# Fitting a nanobody to a ribonuclease P protein

How can a binder hold a surface where oily side chains sit among charged groups and exposed backbone? It has to cover the nonpolar patches while offering partners to the polar atoms that it takes out of water. This site, on the ribonuclease P protein component from an unclassified member of the Cyanobacteriota, poses that problem.

The target sequence is: MALPRFVRLKNRRLFKQVLQSGHALVSCPYYRLLAIKRPVSIDSAATAAPVQWGCIVSKKVSKRAPVRNRIKRQLRHVFRPYLVDSVTLNEYQALVCIARQAMADADSPPTADQLAWPLKRAVARLQDKTGPK

The starting nanobody is: EVQLQASGGGLVQAGGSLRLSCAASGSIKYLSIAAWYRQSPGKERELVAKSSRLDSYYADSVKGRFTISNDAAKNTVDLQMNSLKPEDTAVYYCNALYLPPGSDDGNYSNVWGQGTQVTVSS

Predicted starting complex, target first:
């Protein structure tokens, strides 16, 4: 499933800001998910913008571009429902997913469920702290 | 391109109820995130509630009193407002991210409806 363009993080400066200042929402053998919150004093109309998501699959994960592209597609598929069908991650301005070497294991590639489970747990924890009462 | 039309505002006494409706020109099942915002004179527009297929969010000031919901029969996204207070007086705006079938390659609409005035008298 393709990730809609309106949730794709394209801004290089914002990418660097997430890497430098973001906090980890997920840390698992397959990836880390870093997040930065939206500015507090910004116009409400500006904060209606979609959350932006990007991923990094470095050559340390795989030197082969087709493998790196497959990993990007796997991660986009797993994250898509949480970016387009959920309001919970929308409280963040930007998210960066950093793939880890286990994603490139040719003998035992991760299943969609193995990739989704840590994200589902993190989202559930966020809902418990900020959900409606 | 989808268009949104907000309605249902009016004058009501404190403690009363109103139901706002946001009618969409396209099917509401293609809304990714739908939201209600409000703006009081001299203040910034603030988020009141938003919903998506998986979950909803409410501002602390309205939790337990307001409910956002879809009405498939009317093709609207509604905001039921109960136990209204004078501080709820504002112009209310609906907003949606609309993602129609076949748009995965890049097209979406982020649209606003015109506002509807809600006035709560003490």
């Amino acid at each position: 499933m393709a990730l809609p363009r309106f949730v794709r993080l394209k801004n290089r400066r914002l990418f660097k800001q997430v890497l430098q200042s973001g906090h980890a929402l997920v840390s698992c053998p397959y990836y880390r998910l870093l997040a930065i919150k939206r500015p507090v004093s910004i116009d409400s109309a500006a904060t209606a913008a979609p959350v932006q998501w990007g991923c990094i699959v470095s050559k340390k994960v795989s030197k082969r571009a087709p493998v790196r592209n497959r990993i990007k597609r796997q991660l986009r598929h797993v994250f898509r429902p949480y970016l387009v069908d959920s309001v919970t991650l929308n409280e963040y301005q930007a998210l960066v997913c950093i793939a880890r070497q286990a994603m490139a294991d040719a003998d035992s590639p991760p299943t969609a469920d193995q990739l989704a489970w840590p994200l589902k747990r993190a989202v559930a924890r966020l809902q418990d702290k900020t959900g409606p009462k | 391109e989808v268009q949104l039309q907000a309605s249902g505002g009016g004058l009501v006494q404190a403690g009363g109820s109103l139901r706002l409706s946001c009618a969409a020109s396209g099917s509401i099942k293609y809304l990714s995130i739908a939201a209600w915002y409000r703006q009081s004179p001299g203040k910034e527009r603030e988020l009141v509630a938003k919903s998506s297929r998986l979950d909803s969010y409410y501002a602390d000031s309205v939790k337990g009193r307001f409910t956002i919901s879809n009405d498939a029969a009317k093709n609207t996204v509604d905001l039921q407002m109960n136990s209204l207070k004078p501080e709820d007086t504002a112009v209310y705006y609906c907003n949606a991210l609309y993602l129609p079938p076949g748009s995965d390659d890049g097209n979406y609409s982020n649209v606003w409806g015109q506002g509807t005035q809600v006035t709560v008298s003490s």

All structures and binding outcomes here are computed predictions, and none comes from an experiment. Numbering is sequential along each chain and follows no antibody scheme.

At the start, the binder's CDR2 loop lies along target residues Asp85 to Asn90, while CDR3 meets target Pro4, Phe6 and Pro50. Each round makes substitutions in the incumbent, the best design so far, and is judged against it.

## Round 1: S52H and D55T

What happens when CDR2 takes histidine at 52 and threonine at 55? The modelled interface deteriorates sharply, and the starting design stays. Binder Ser52 donates or accepts hydrogen bonds at the backbone of target Asp85 and Ser86, while binder Asp55 bonds to target Ser86, Thr88 and Gln127. The variant cannot be placed reliably, and neither substitution can be blamed alone.

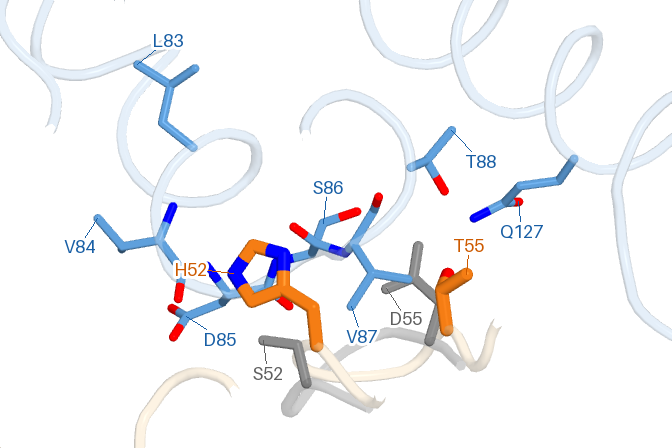
S52H and D55T are laid onto the earlier pose near target Asp85, Ser86 and Gln127, with old side chains gray, new ones orange and target residues blue. Each close-up shows one of several predicted models, with close polar atoms joined by dashes; the text goes by what most predictions agree on, which may be fewer bonds.

## Round 2: D55N

How does asparagine compare with aspartate at binder position 55? It is predicted to impair binding severely and is dropped. No dependable binding pose emerges. Asparagine keeps the size but loses the charge and turns an acceptor oxygen into a donor group, which probably upsets the hydrogen bonds to target Ser86, Thr88 and Gln127.

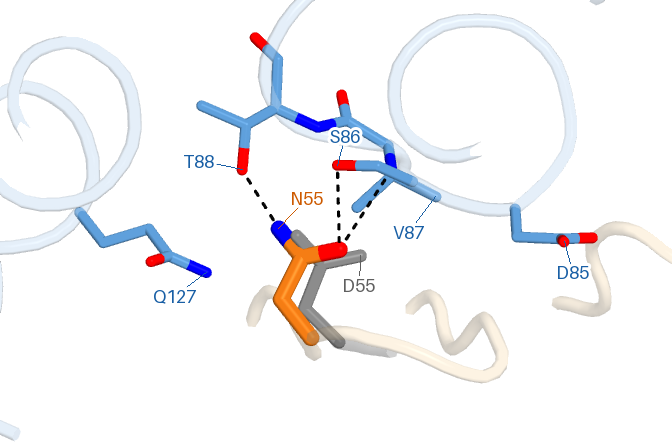
D55N appears beside target Ser86, Thr88 and Gln127.

## Round 3: S52A

What follows from removing the hydroxyl of binder Ser52? The modelled interface improves, and S52A is carried forward. Alanine gives up the hydrogen bonds to the backbone of target Asp85 and Ser86 but still rests against both residues. Those bonds may not have repaid the cost of stripping water from the hydroxyl.

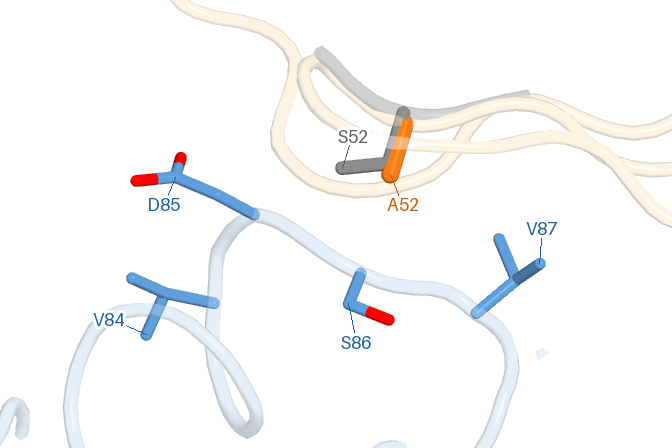
S52A is shown with target Asp85 and Ser86.

## Round 4: Y98L

Does leucine in place of Tyr98 in CDR3 matter? Predicted binding is about the same, so the incumbent stays. Neither side chain holds a steady target contact. Nearby, target Phe6 trades binder Leu99 for Leu97, and a backbone hydrogen bond from binder Asp105 to target Arg5 disappears.

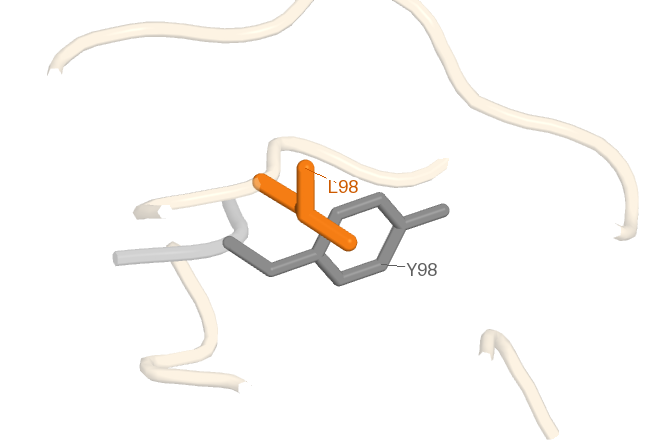
Y98L is shown with no target residue near enough to draw.

## Round 5: S56T

What does an added methyl group do at CDR2 position 56? The modelled interface is essentially unchanged, and serine stays. Both residues graze target Val87, and threonine also brushes Lys133. Binder Glu44 gains contact with target Ile42, while the bond to target Arg5 is lost.

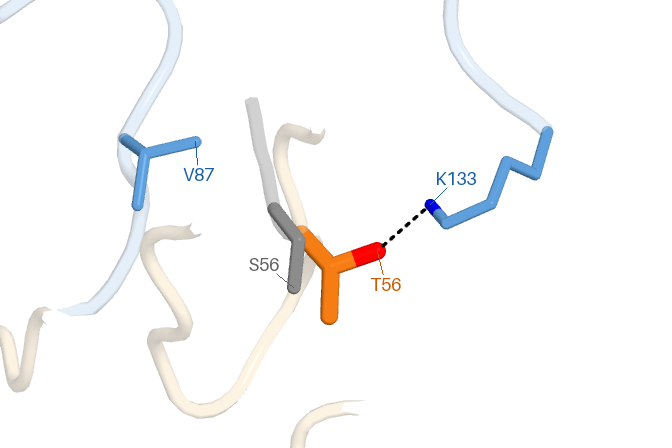
S56T appears near target Val87 and Lys133.

## Round 6: K50V

How does the design fare with valine replacing Lys50 in CDR2? It is predicted to bind far more weakly and is discarded. Valine keeps the contact with target Val87 but cannot make lysine's hydrogen bond to target Asn90. The binder shifts, and its Ile33, Ala52 and Leu97 lose their contacts with target Asn90, Asp85 and Pro50, respectively. Lysine's long reach and polar tip seem to help set the pose.

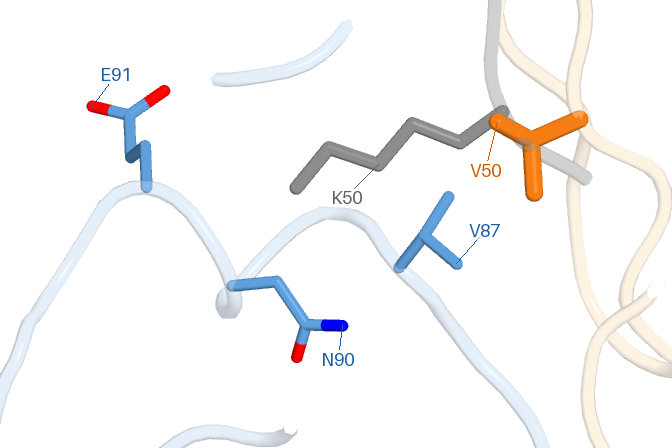
K50V is drawn with target Val87, Asn90 and Glu91.

## Round 7: S56P and Y57F

What if CDR2 carries proline at 56 and phenylalanine at 57? The pair is predicted to impair binding greatly, and the incumbent stands. The original residues only skim target Val87, yet the variant finds no trustworthy placement. Proline might distort the backbone beside binder Asp55, although the two substitutions are not tested separately.

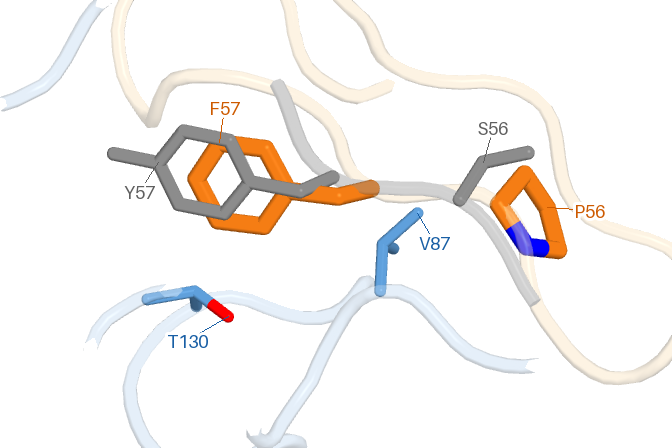
S56P and Y57F are shown near target Val87 and Thr130.

## Round 8: K50G and G106L

Suppose CDR2 loses a side chain at 50 while CDR3 gains one at 106: what results? The modelled interface deteriorates steeply, and neither is kept. Binder Gly50 lacks the bond to target Asn90 and hardly reaches Val87. In a shifted pose, binder Leu106 meets target Ala2, whereas glycine skimmed Arg5 and Phe6. Losing lysine is a plausible cause, given round 6, but leucine may contribute.

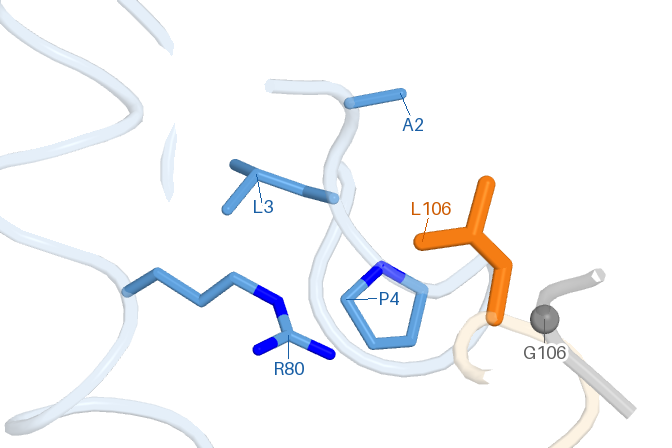
G106L appears near target Ala2, Pro4 and Arg80, with the old binder laid onto the new pose.

## Round 9: Y57G

What is the effect of deleting the side chain of Tyr57 in CDR2? Predicted binding holds level, and the incumbent remains. Glycine, like tyrosine, makes only glancing contact with target Val87, so the ring appears to add little.

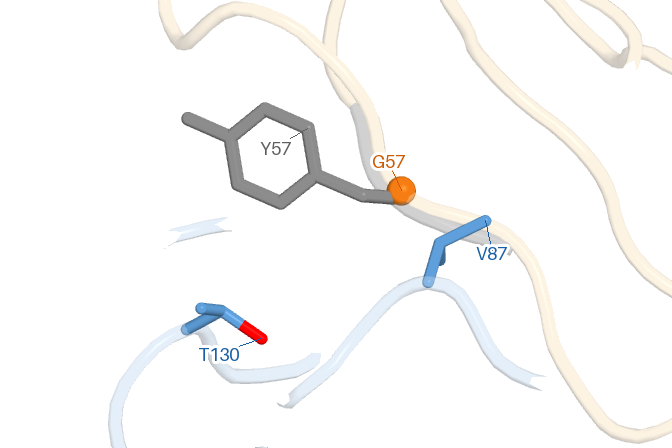
Y57G is drawn beside target Val87 and Thr130.

## Round 10: G106R

How does arginine do at CDR3 position 106? The modelled interface is neither better nor worse, so glycine stays. Arginine lies against target Arg5 but brings positive charge close to both Arg5 and Lys10. Binder Tyr30 gains a hydrogen bond to target Asp85, and binder Asp105 loses its bond to Arg5. The gains and penalties may cancel.

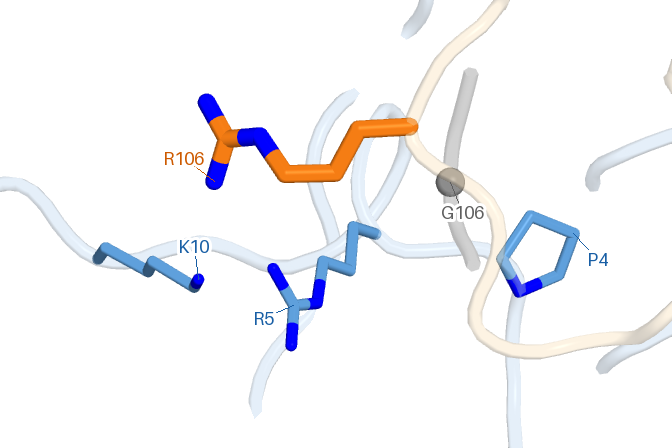
G106R is shown with target Pro4, Arg5 and Lys10.

## Round 11: Y58W

Does a larger ring at CDR2 position 58 make a difference? The variant is predicted to bind about as before and is not adopted. Binder Tyr58 touched target Pro132 in the starting design but has no lasting contact in the incumbent, and tryptophan makes none either.

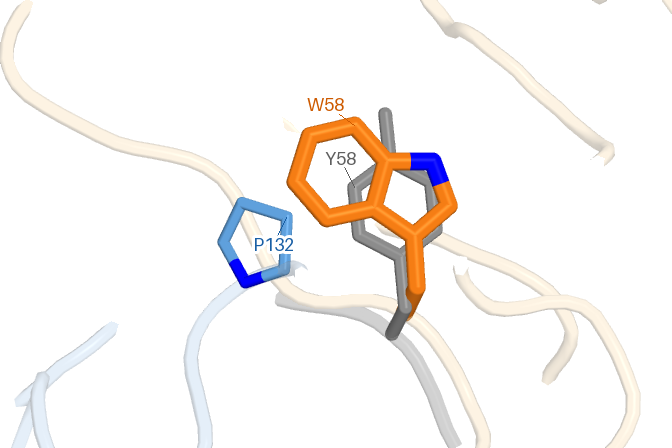
Y58W appears with target Pro132.

## Round 12: Y30R and Y57S

What comes of exchanging tyrosines for arginine in CDR1 and serine in CDR2? The design is predicted to bind more tightly and becomes the incumbent. Binder position 30 has no steady contact before or after, while Ser57 brushes target Glu91 as well as Val87. Binder Lys50 gains a salt bridge to Glu91, and the bond to target Arg5 goes. The new bridge may explain the gain, but neither substitution can claim it alone.

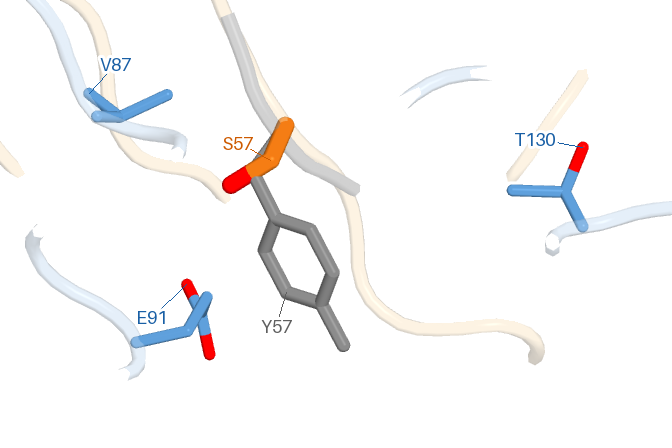
Y57S is shown near target Val87, Glu91 and Thr130.

## Round 13: Y98L

How does Y98L behave in this incumbent? It is predicted to improve binding and is kept. Position 98 still makes no stable contact, so the effect looks indirect. Binder Leu54, Asp55 and Leu97 gain packing against target Tyr82, Val87 and Ala49, respectively. Meanwhile, binder Lys50 and Asn95 lose hydrogen bonds to target Asn90 and Ala48, and binder Trp112 leaves target Thr47. Set beside round 4, this suggests that a substitution's value depends on the surrounding sequence.

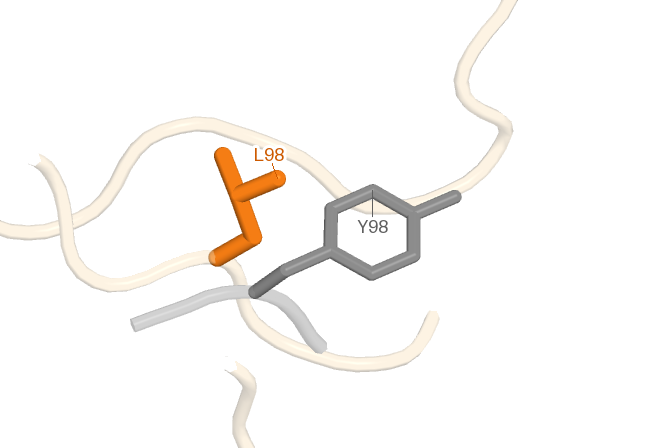
Y98L is drawn without target residues, since none lies close enough.

## Round 14: S32D

What does a negative charge do at CDR1 position 32? The modelled interface deteriorates badly, and serine is retained. Binder Ser32 hydrogen-bonds to the backbone of target Val84, which aspartate scarcely contacts. The pose moves, and binder Lys50 trades its bridge to target Glu91 for the bond to Asn90. Aspartate cannot donate a hydrogen bond as a hydroxyl does, and target Asp85 may also repel it.

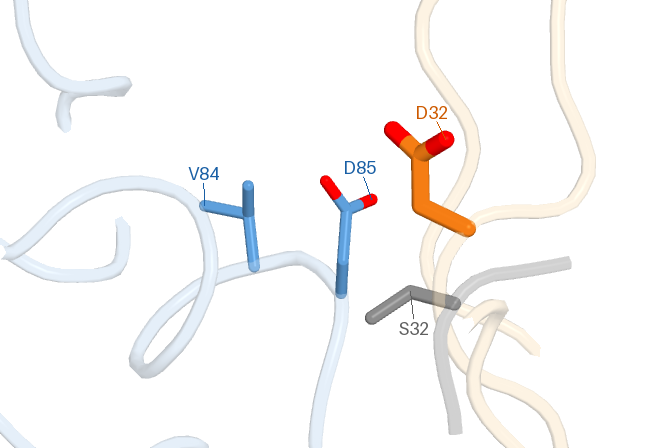
S32D appears beside target Val84 and Asp85.

## Round 15: S103D

And what does the same exchange do at CDR3 position 103? Predicted binding scarcely moves, and the incumbent stays. Binder Asp103 forms a salt bridge with target Arg80, where serine had no regular partner. The pairing may be worth little more than the contacts with water that it replaces.

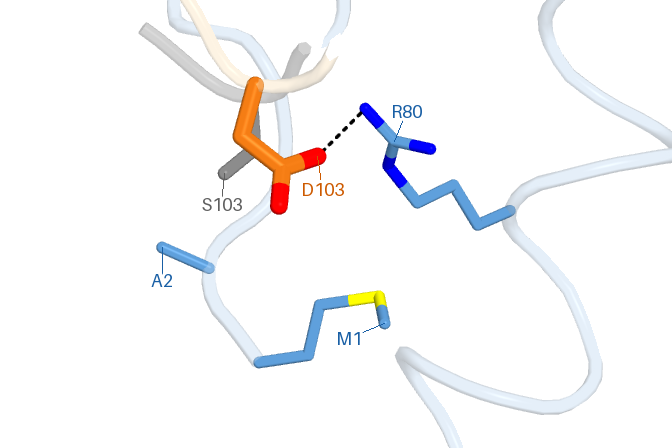
S103D is shown with target Met1, Ala2 and Arg80.

## Round 16: N95W and L97F

How do aromatic rings fare at CDR3 positions 95 and 97? The variant is predicted to bind more weakly and is set aside. Binder Trp95 only grazes target Ala48, much as asparagine grazed Ser44. Binder Phe97 keeps target Pro50 but exchanges Ala49 for Phe6, which loses its contact with binder Pro100. The added bulk seems mostly to rearrange the packing.

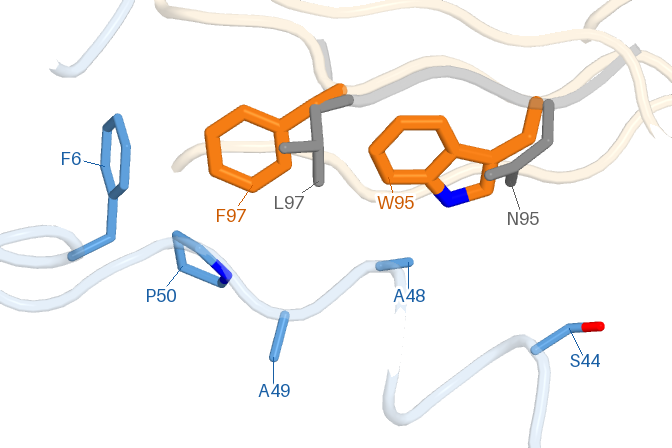
N95W and L97F appear among target Phe6, Ala48, Ala49 and Pro50.

## Round 17: D55Y and N107W

What about tyrosine at 55 in CDR2 with tryptophan at 107 in CDR3? Together they are predicted to impair binding drastically, and both are rejected. The variant has no credible pose. Binder Asn107 only brushed target Phe6, whereas Asp55 bonded to target Ser86, Thr88, Gln127 and the backbone of Val87 and Thr88. Losing that network is the likelier cause, as round 2 suggests.

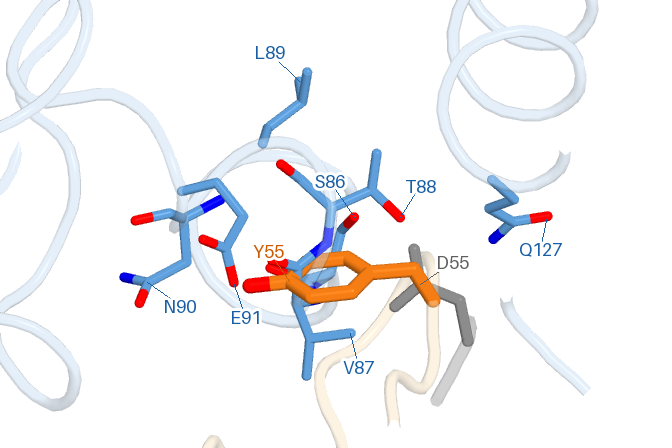
D55Y is laid onto the earlier pose near target Ser86, Val87, Thr88 and Gln127.

## What this target wants from a binder

The best design comes from round 13 and carries Y30R, S52A, Y57S and Y98L. It is predicted to bind far more tightly than the start, and its interface is modelled with confidence.

Its sequence is: EVQLQASGGGLVQAGGSLRLSCAASGSIKRLSIAAWYRQSPGKERELVAKSARLDSSYADSVKGRFTISNDAAKNTVDLQMNSLKPEDTAVYYCNALLLPPGSDDGNYSNVWGQGTQVTVSS

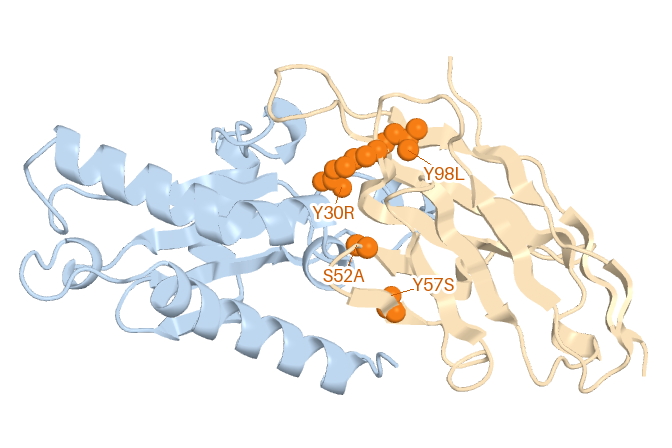
The final complex shows the target in pale blue and the binder in pale orange, with side chains that differ from the start as orange spheres.

The predictions favor a binder anchored on target Val84 to Glu91. On the binder, that means a carboxylate at 55 to accept hydrogen bonds, a lysine at 50 to cross target Val87 and reach Glu91, a small hydroxyl at 32 and a compact alanine at 52. In the final model, binder Arg30 and Arg53 both pair with target Asp85, and binder Leu54 covers target Pro81 and Tyr82. Binder Leu97, Leu99, Pro100 and Tyr108 supply nonpolar contact around target Phe6 and Pro50. Leucine at 98 helps once Arg30 and Ser57 are present.

The predictions argue against replacing binder Asp55 or Lys50 and against aspartate at 32. They also disfavor Pro56 with Phe57, and paired aromatics at 95 and 97. Extra peripheral contacts from binder positions 103 and 106 bring no predicted gain by themselves.